# Antibody swaps against a Ruminococcus carbohydrate binding module

The target is a carbohydrate binding module 65 domain-containing protein from Ruminococcus: MQGATEPVDPVDPVDPDKPEQDPYVSIFWGAKSCGSWGQAVSVMTSKNYGSFDVSYLSSNGYFYVEYSGAENELELILQSWSGGANWARVQPSETGRANDHYYAKFTYADCVKELGAGFDKLDQLHAAAKNGDITVYSICYCTPAR

The starting antibody Fv, numbered sequentially along each chain: VH: EVQLQESGPSLVKPSQTLSLTCSVTGDDTYFFDWSWIRKFPGNKLEYMGYINPGGKTNYHPSLKSRISITRDTSKNQHYLQLSSVTTEDTATYYCANLNQNYWGEGTLVTVSA VL: DIVLTQSPATLSVTPGDSVSLSCRASQSIKDSLHWYQQKSHESPRLLIKYASERFSGIPSRFSGSGSGTDFTLSINSVETEDFGMYFCQQQRIPQITFGGGTKLEIK

All structures and binding outcomes here are computational predictions, and none has been measured.

1. How does the starting design respond to VH Phe32→Asp with VH Asp33→Ser? The mutant ranks worse, so the start remains the baseline. VH Phe32 lies against target Gln39, Trp87 and His126, whereas Asp only grazes Trp87. VH Asp33 hydrogen-bonds to target Trp81 and rests against it, while Ser hardly reaches it. Both swaps shrink a side chain beside a tryptophan, and either may be costly.

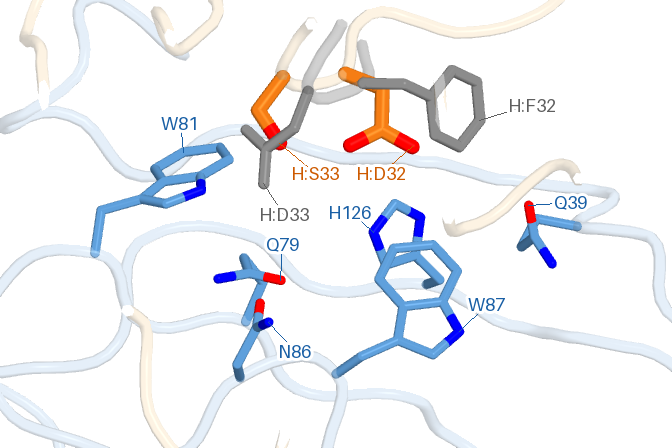
VH Phe32→Asp and VH Asp33→Ser, with old side chains gray, new ones orange, and target residues, including Gln39, Trp81, Trp87 and His126, blue. Throughout, dashed lines are the polar contacts of just the one model drawn; the description keeps to bonds found in a majority of the models.

2. What does VL Arg92→Val do on its own? It is predicted to weaken binding. The backbone-to-backbone hydrogen bond from VL Arg92 to target Asn86 disappears, and VL Gln91 comes away from target Trp87, although the VL Ile93 backbone picks up a bond to target Asn86. The branched valine may change how the loop lies.

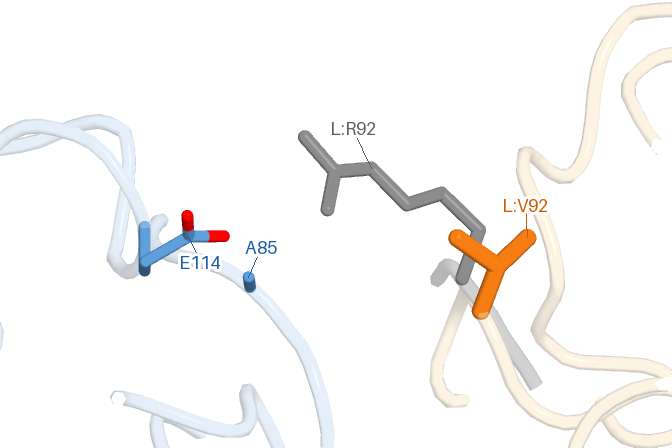
VL Arg92→Val near target Ala85 and Glu114.

3. VH Asn99→Gln lengthens an amide side chain by one carbon; what follows? This mutant outperforms the baseline in silico and replaces it. Both amides rest on target Trp87. Elsewhere, VH Asn52 gains a hydrogen bond to target Tyr49, and VL Tyr50 loses one to the target Trp87 side chain. The extra reach may improve the fit, but the contacts offer no clear explanation.

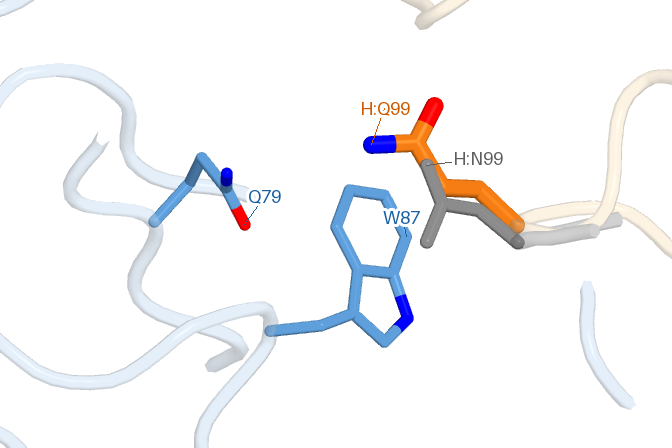
VH Asn99→Gln beside target Gln79 and Trp87.

4. How do VH Phe32→Tyr and VL Tyr50→Asn fare together? They rank far worse. The new VH tyrosine hydrogen-bonds to target Gln39, but VH Gln100 loses its own bond to that residue. VL Asn50 stays against target Arg89 while giving up the ring's contact with target Trp37 and a bond to the target Trp87 backbone. A new salt bridge between VL Asp31 and target Arg89 apparently cannot compensate.

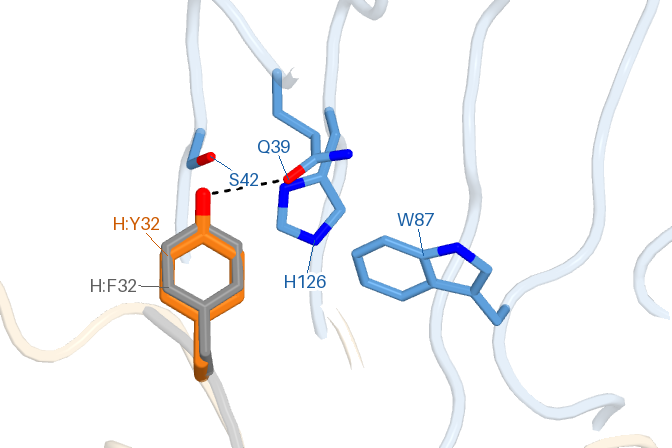
VH Phe32→Tyr among target Gln39, Ser42, Trp87 and His126.

5. What comes of VH Gln100→Asn with VL Lys30→Arg? The pair is expected to enhance affinity and joins the baseline. The shorter VH amide keeps its hydrogen bond to target Gln39. VL Arg30 preserves lysine's bond to the target Lys113 backbone and adds a salt bridge with target Glu114. VL Asp31 also pairs with target Arg89, while VH Phe32 leaves target Trp87. Better charge pairing is a plausible cause, though neither swap is tested alone.

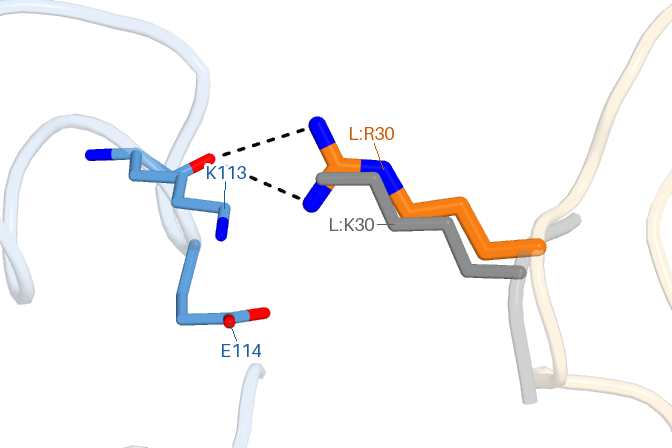
VL Lys30→Arg beside target Lys113 and Glu114.

6. Where does VH Asn52→Ala with VH Gln99→Phe rank? It ranks worse than the baseline. VH Ala52 still meets target Trp81, and VH Phe99 reaches beyond target Trp87 to Gln39, Ile77 and His126. However, the antibody shifts on the target, and the backbone bond with target Asn86 passes from VL Arg92 to VL Gln91. The wider contact may come at the price of a poorer overall fit.

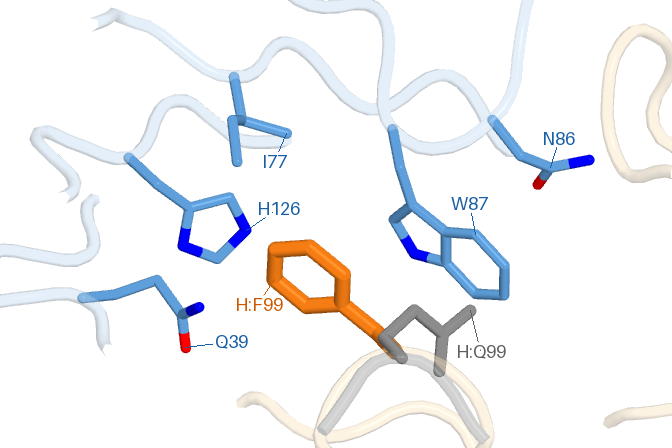
VH Gln99→Phe among target Gln39, Ile77, Trp87 and His126.

7. What is the effect of VH Asp33→Asn with VL Tyr50→Ala? Binding is predicted to weaken greatly. Although similar in size to Asp, VH Asn33 loses the hydrogen bond and close fit with target Trp81. VL Ala50 still touches target Arg89, but the VL Asp31 salt bridge to that arginine goes, as does the VL Gln91 backbone bond to target Asn86. The missing carboxylate, the missing ring or both could be responsible.

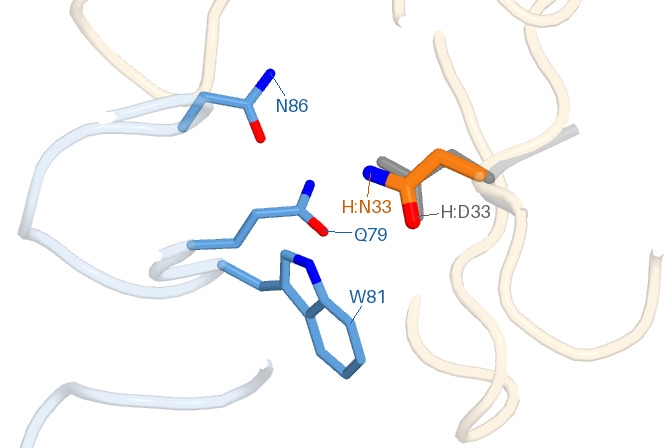
VH Asp33→Asn near target Gln79, Trp81 and Asn86.

8. How does a mutant with VH Asn52→Ile and VL Glu53→Met compare? It underperforms by a wide margin in silico. VH Ile52 sits against target Trp81, as Asn does. VL Met53 touches target Trp37 and Arg89 but cannot reproduce glutamate's salt bridge to the arginine. Losing that charge pair is the most visible explanation, although the VH swap may contribute.

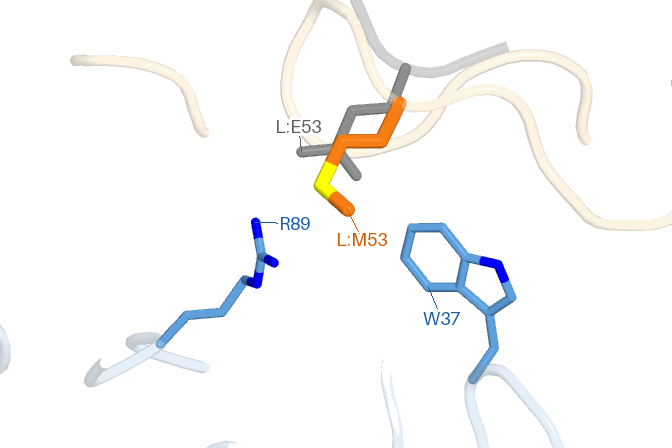
VL Glu53→Met beside target Trp37 and Arg89.

9. What happens when VH Gln99→Met accompanies VL Tyr50→Thr? Affinity is expected to fall sharply. VH Met99 remains on target Trp87, and VL Thr50 adds a hydrogen bond to target Arg89. Yet that arginine loses its salt bridge with VL Asp31 and now lies close to the positive VL Lys49. Less favorable charge surroundings may outweigh the new bond.

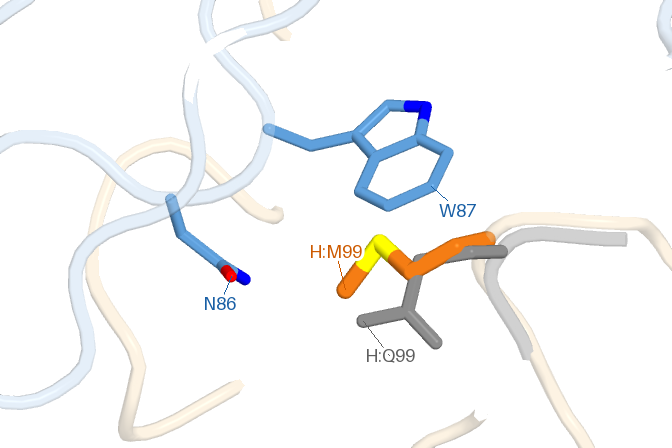
VH Gln99→Met beside target Asn86 and Trp87.

10. How do VL Arg30→Tyr and VL Glu53→Leu affect the design? It ranks far worse. VL Tyr30 finds no lasting contact, forfeiting the bond to the target Lys113 backbone and the salt bridge with target Glu114. VL Leu53 trades the bridge to target Arg89 for contact with target Trp37, which VL Lys49 no longer meets. Uncharged bulk seems a poor substitute for these charge pairs.

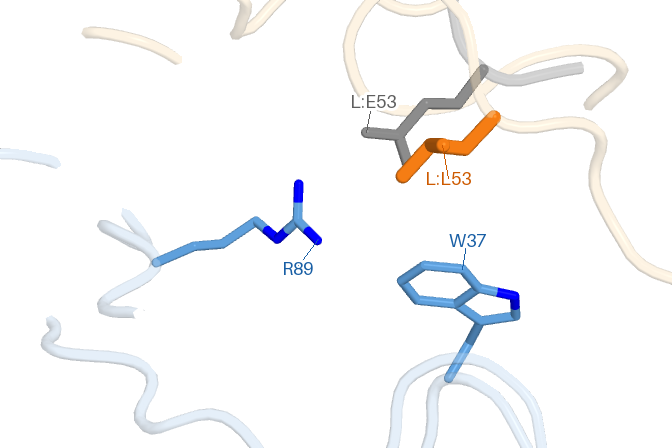
VL Glu53→Leu near target Trp37 and Arg89.

11. What does trimming one carbon with VL Ile96→Val do? The mutant ranks about the same, and the baseline keeps Ile. Either side chain only brushes target Asn86, which may explain the tolerance. The salt bridge from VL Asp31 to target Arg89 also disappears, suggesting that this particular bridge is not decisive by itself.

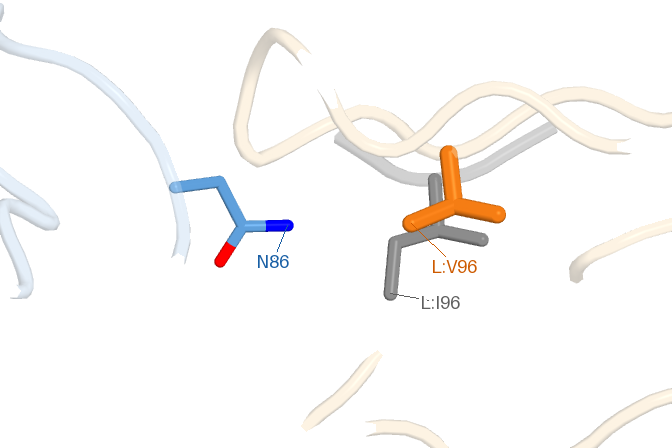
VL Ile96→Val near target Asn86.

12. What if VH Asn100→Gln restores the original residue alongside VL Ile96→Thr? The combination underperforms in silico. VH Gln100 still hydrogen-bonds to target Gln39, while VL Thr96 has no consistent target contact. VH Phe32 regains target Trp87, and the VL Ile93 backbone bonds to target Asn86, so the contacts do not readily account for the decline.

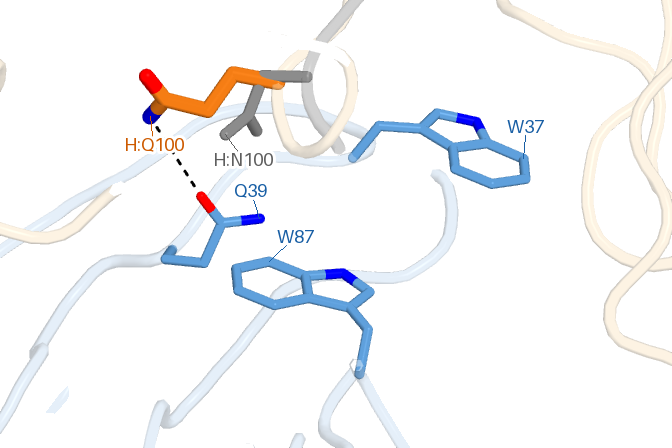
VH Asn100→Gln among target Trp37, Gln39 and Trp87.

13. What results from VH Asn58→Asp with VL Pro94→Ala? These swaps are predicted to strengthen binding, and both enter the baseline. Neither residue at VH 58 holds a target contact, and VL Ala94 meets target Trp81 and Asn86 as Pro does. Elsewhere, VH Asp33 gains a hydrogen bond to target Gln79, VH Gln99 gains one to target Asn86, and VH Phe31 settles against target Gln124, while VL Gln91 loses its backbone bond to target Asn86. The benefit appears indirect and cannot be assigned to one swap.

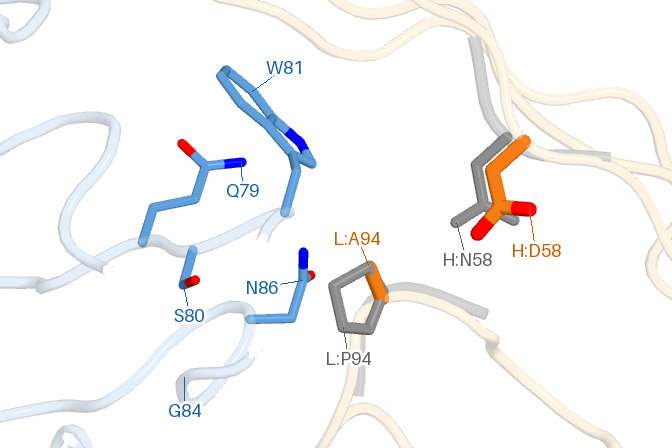
VL Pro94→Ala and VH Asn58→Asp with target Gln79, Trp81 and Asn86.

14. How does VH Tyr50→Phe perform with VL Arg92→Pro? The mutant ranks far worse. Without the hydroxyl, VH Phe50 no longer stays against target Trp81. VL Pro92 retains a backbone bond to target Asn86 but loses the backbone-to-backbone pairing, along with arginine's bond to the target Glu114 backbone. VH Gln99 also loses its bond to target Asn86. Proline's constrained backbone may distort the loop, though either swap could matter.

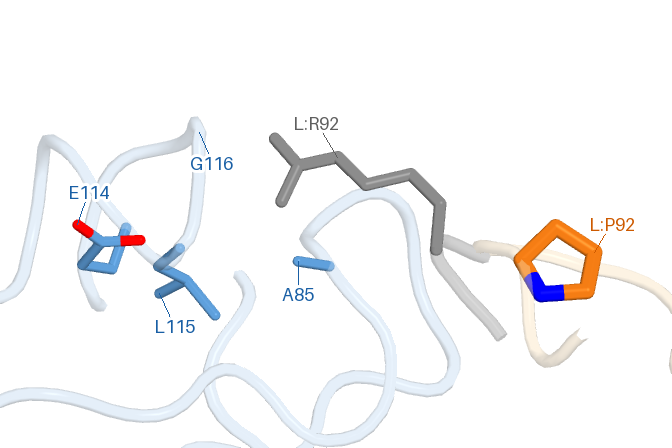
VL Arg92→Pro near target Ala85, Glu114, Leu115 and Gly116.

15. What about VH Tyr50→His with VL Lys49→Pro? Together they are expected to reduce affinity. Proline at this VL framework position maintains contact with target Trp37. VH His50, however, loses touch with target Trp81, and VH Asp33 loses both its hydrogen bond and its packing there. A looser hold on that tryptophan is a likely contributor.

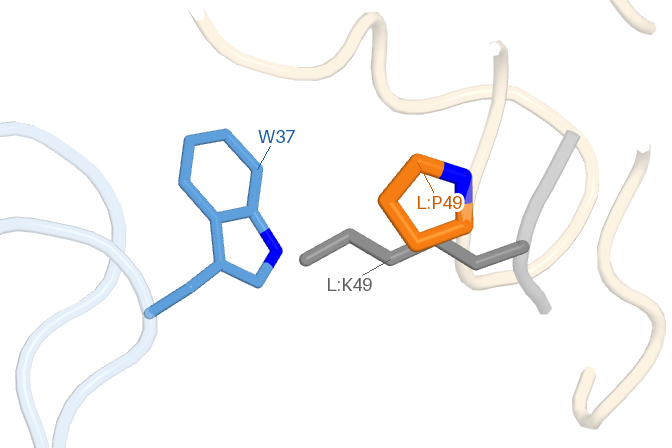
VL Lys49→Pro beside target Trp37.

16. How do the neighboring swaps VH Asn52→Arg and VH Pro53→Leu fare? They underperform heavily in silico. VH Arg52 still lies against target Trp81, but VH Leu53 touches only target Met44, whereas Pro spans both. Hydrogen bonds from VH Asp33 to target Trp81 and from VH Gln99 to target Asn86 also vanish. The larger side chains may disturb the fit around the tryptophan.

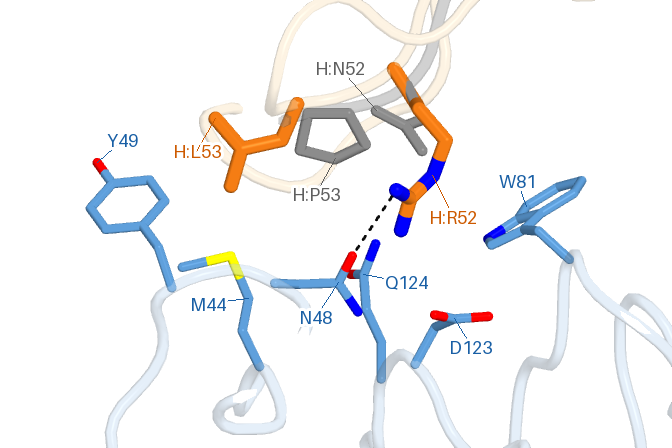
VH Pro53→Leu and VH Asn52→Arg with target residues including Met44, Tyr49 and Trp81.

17. What does VH Asn100→Gln do when paired with VL Gln91→Asn? The pair is predicted to weaken binding substantially. VH Gln100 keeps the bond to target Gln39, but the shorter VL Asn91 only skims target Trp87, where Gln fits closely. The VH Gln99 bond to target Asn86 and the VL Asp31 bridge to target Arg89 are also lost. Reduced reach at VL 91 may matter, although its effect is not isolated.

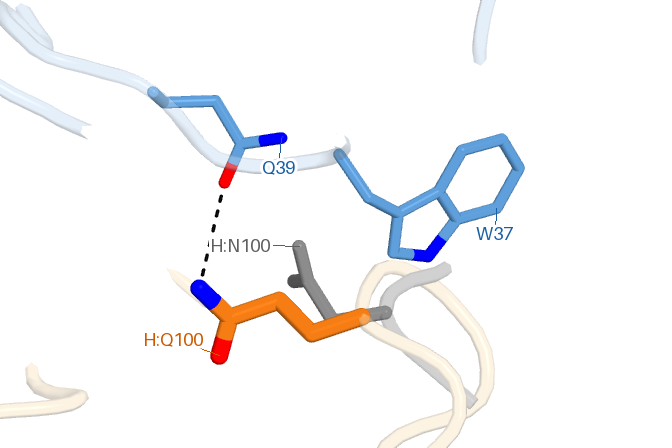
VH Asn100→Gln near target Trp37 and Gln39.

The best design is mutant 13, which ranks far better than the start and has a confidently predicted interface. It carries VH Asn58→Asp, VH Asn99→Gln, VH Gln100→Asn, VL Lys30→Arg and VL Pro94→Ala.

Its sequence: VH: EVQLQESGPSLVKPSQTLSLTCSVTGDDTYFFDWSWIRKFPGNKLEYMGYINPGGKTDYHPSLKSRISITRDTSKNQHYLQLSSVTTEDTATYYCANLQNNYWGEGTLVTVSA VL: DIVLTQSPATLSVTPGDSVSLSCRASQSIRDSLHWYQQKSHESPRLLIKYASERFSGIPSRFSGSGSGTDFTLSINSVETEDFGMYFCQQQRIAQITFGGGTKLEIK

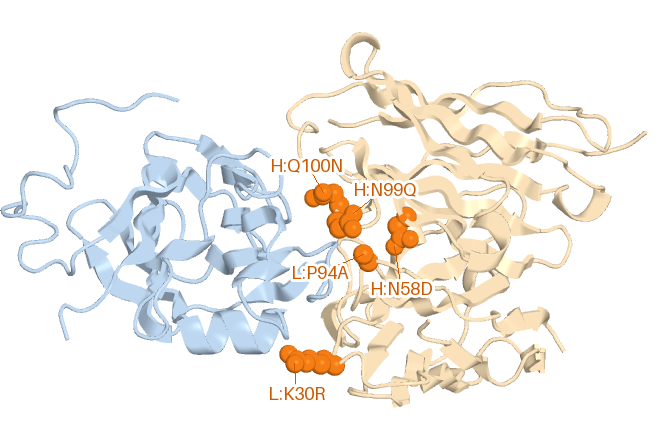
The whole final complex, with the target pale blue, the binder pale orange and the side chains that differ from the start as orange spheres.

The predictions favor a binder that fits closely around the target's tryptophans while keeping its polar partners. Target Trp81 is met by a hydrogen-bonding carboxylate at VH 33, tyrosine at VH 50 and the compact VH Asn52, VH Pro53 and VL Ala94. Target Trp87 suits glutamines at VH 99 and VL 91, and target Trp37 rests against VL Lys49 and VL Phe55. The aromatic VH Phe31 covers target Ser42, Val43, Met44 and Gln124, while a short amide at VH 100 bonds to target Gln39.

They also favor complementary charges: VL Glu53 opposite target Arg89, with VL Tyr50 and VL Asp31 alongside, and VL Arg30 opposite target Glu114. Arginine is preferred at VL 92, where its backbone pairs with that of target Asn86. Most of the evidence comes from paired swaps, but it argues against replacing the salt bridges with hydrophobic contacts, shrinking VL Tyr50 or VL Gln91, adding bulk at VH 52 and 53, making VH 99 hydrophobic, or putting valine or proline at VL 92.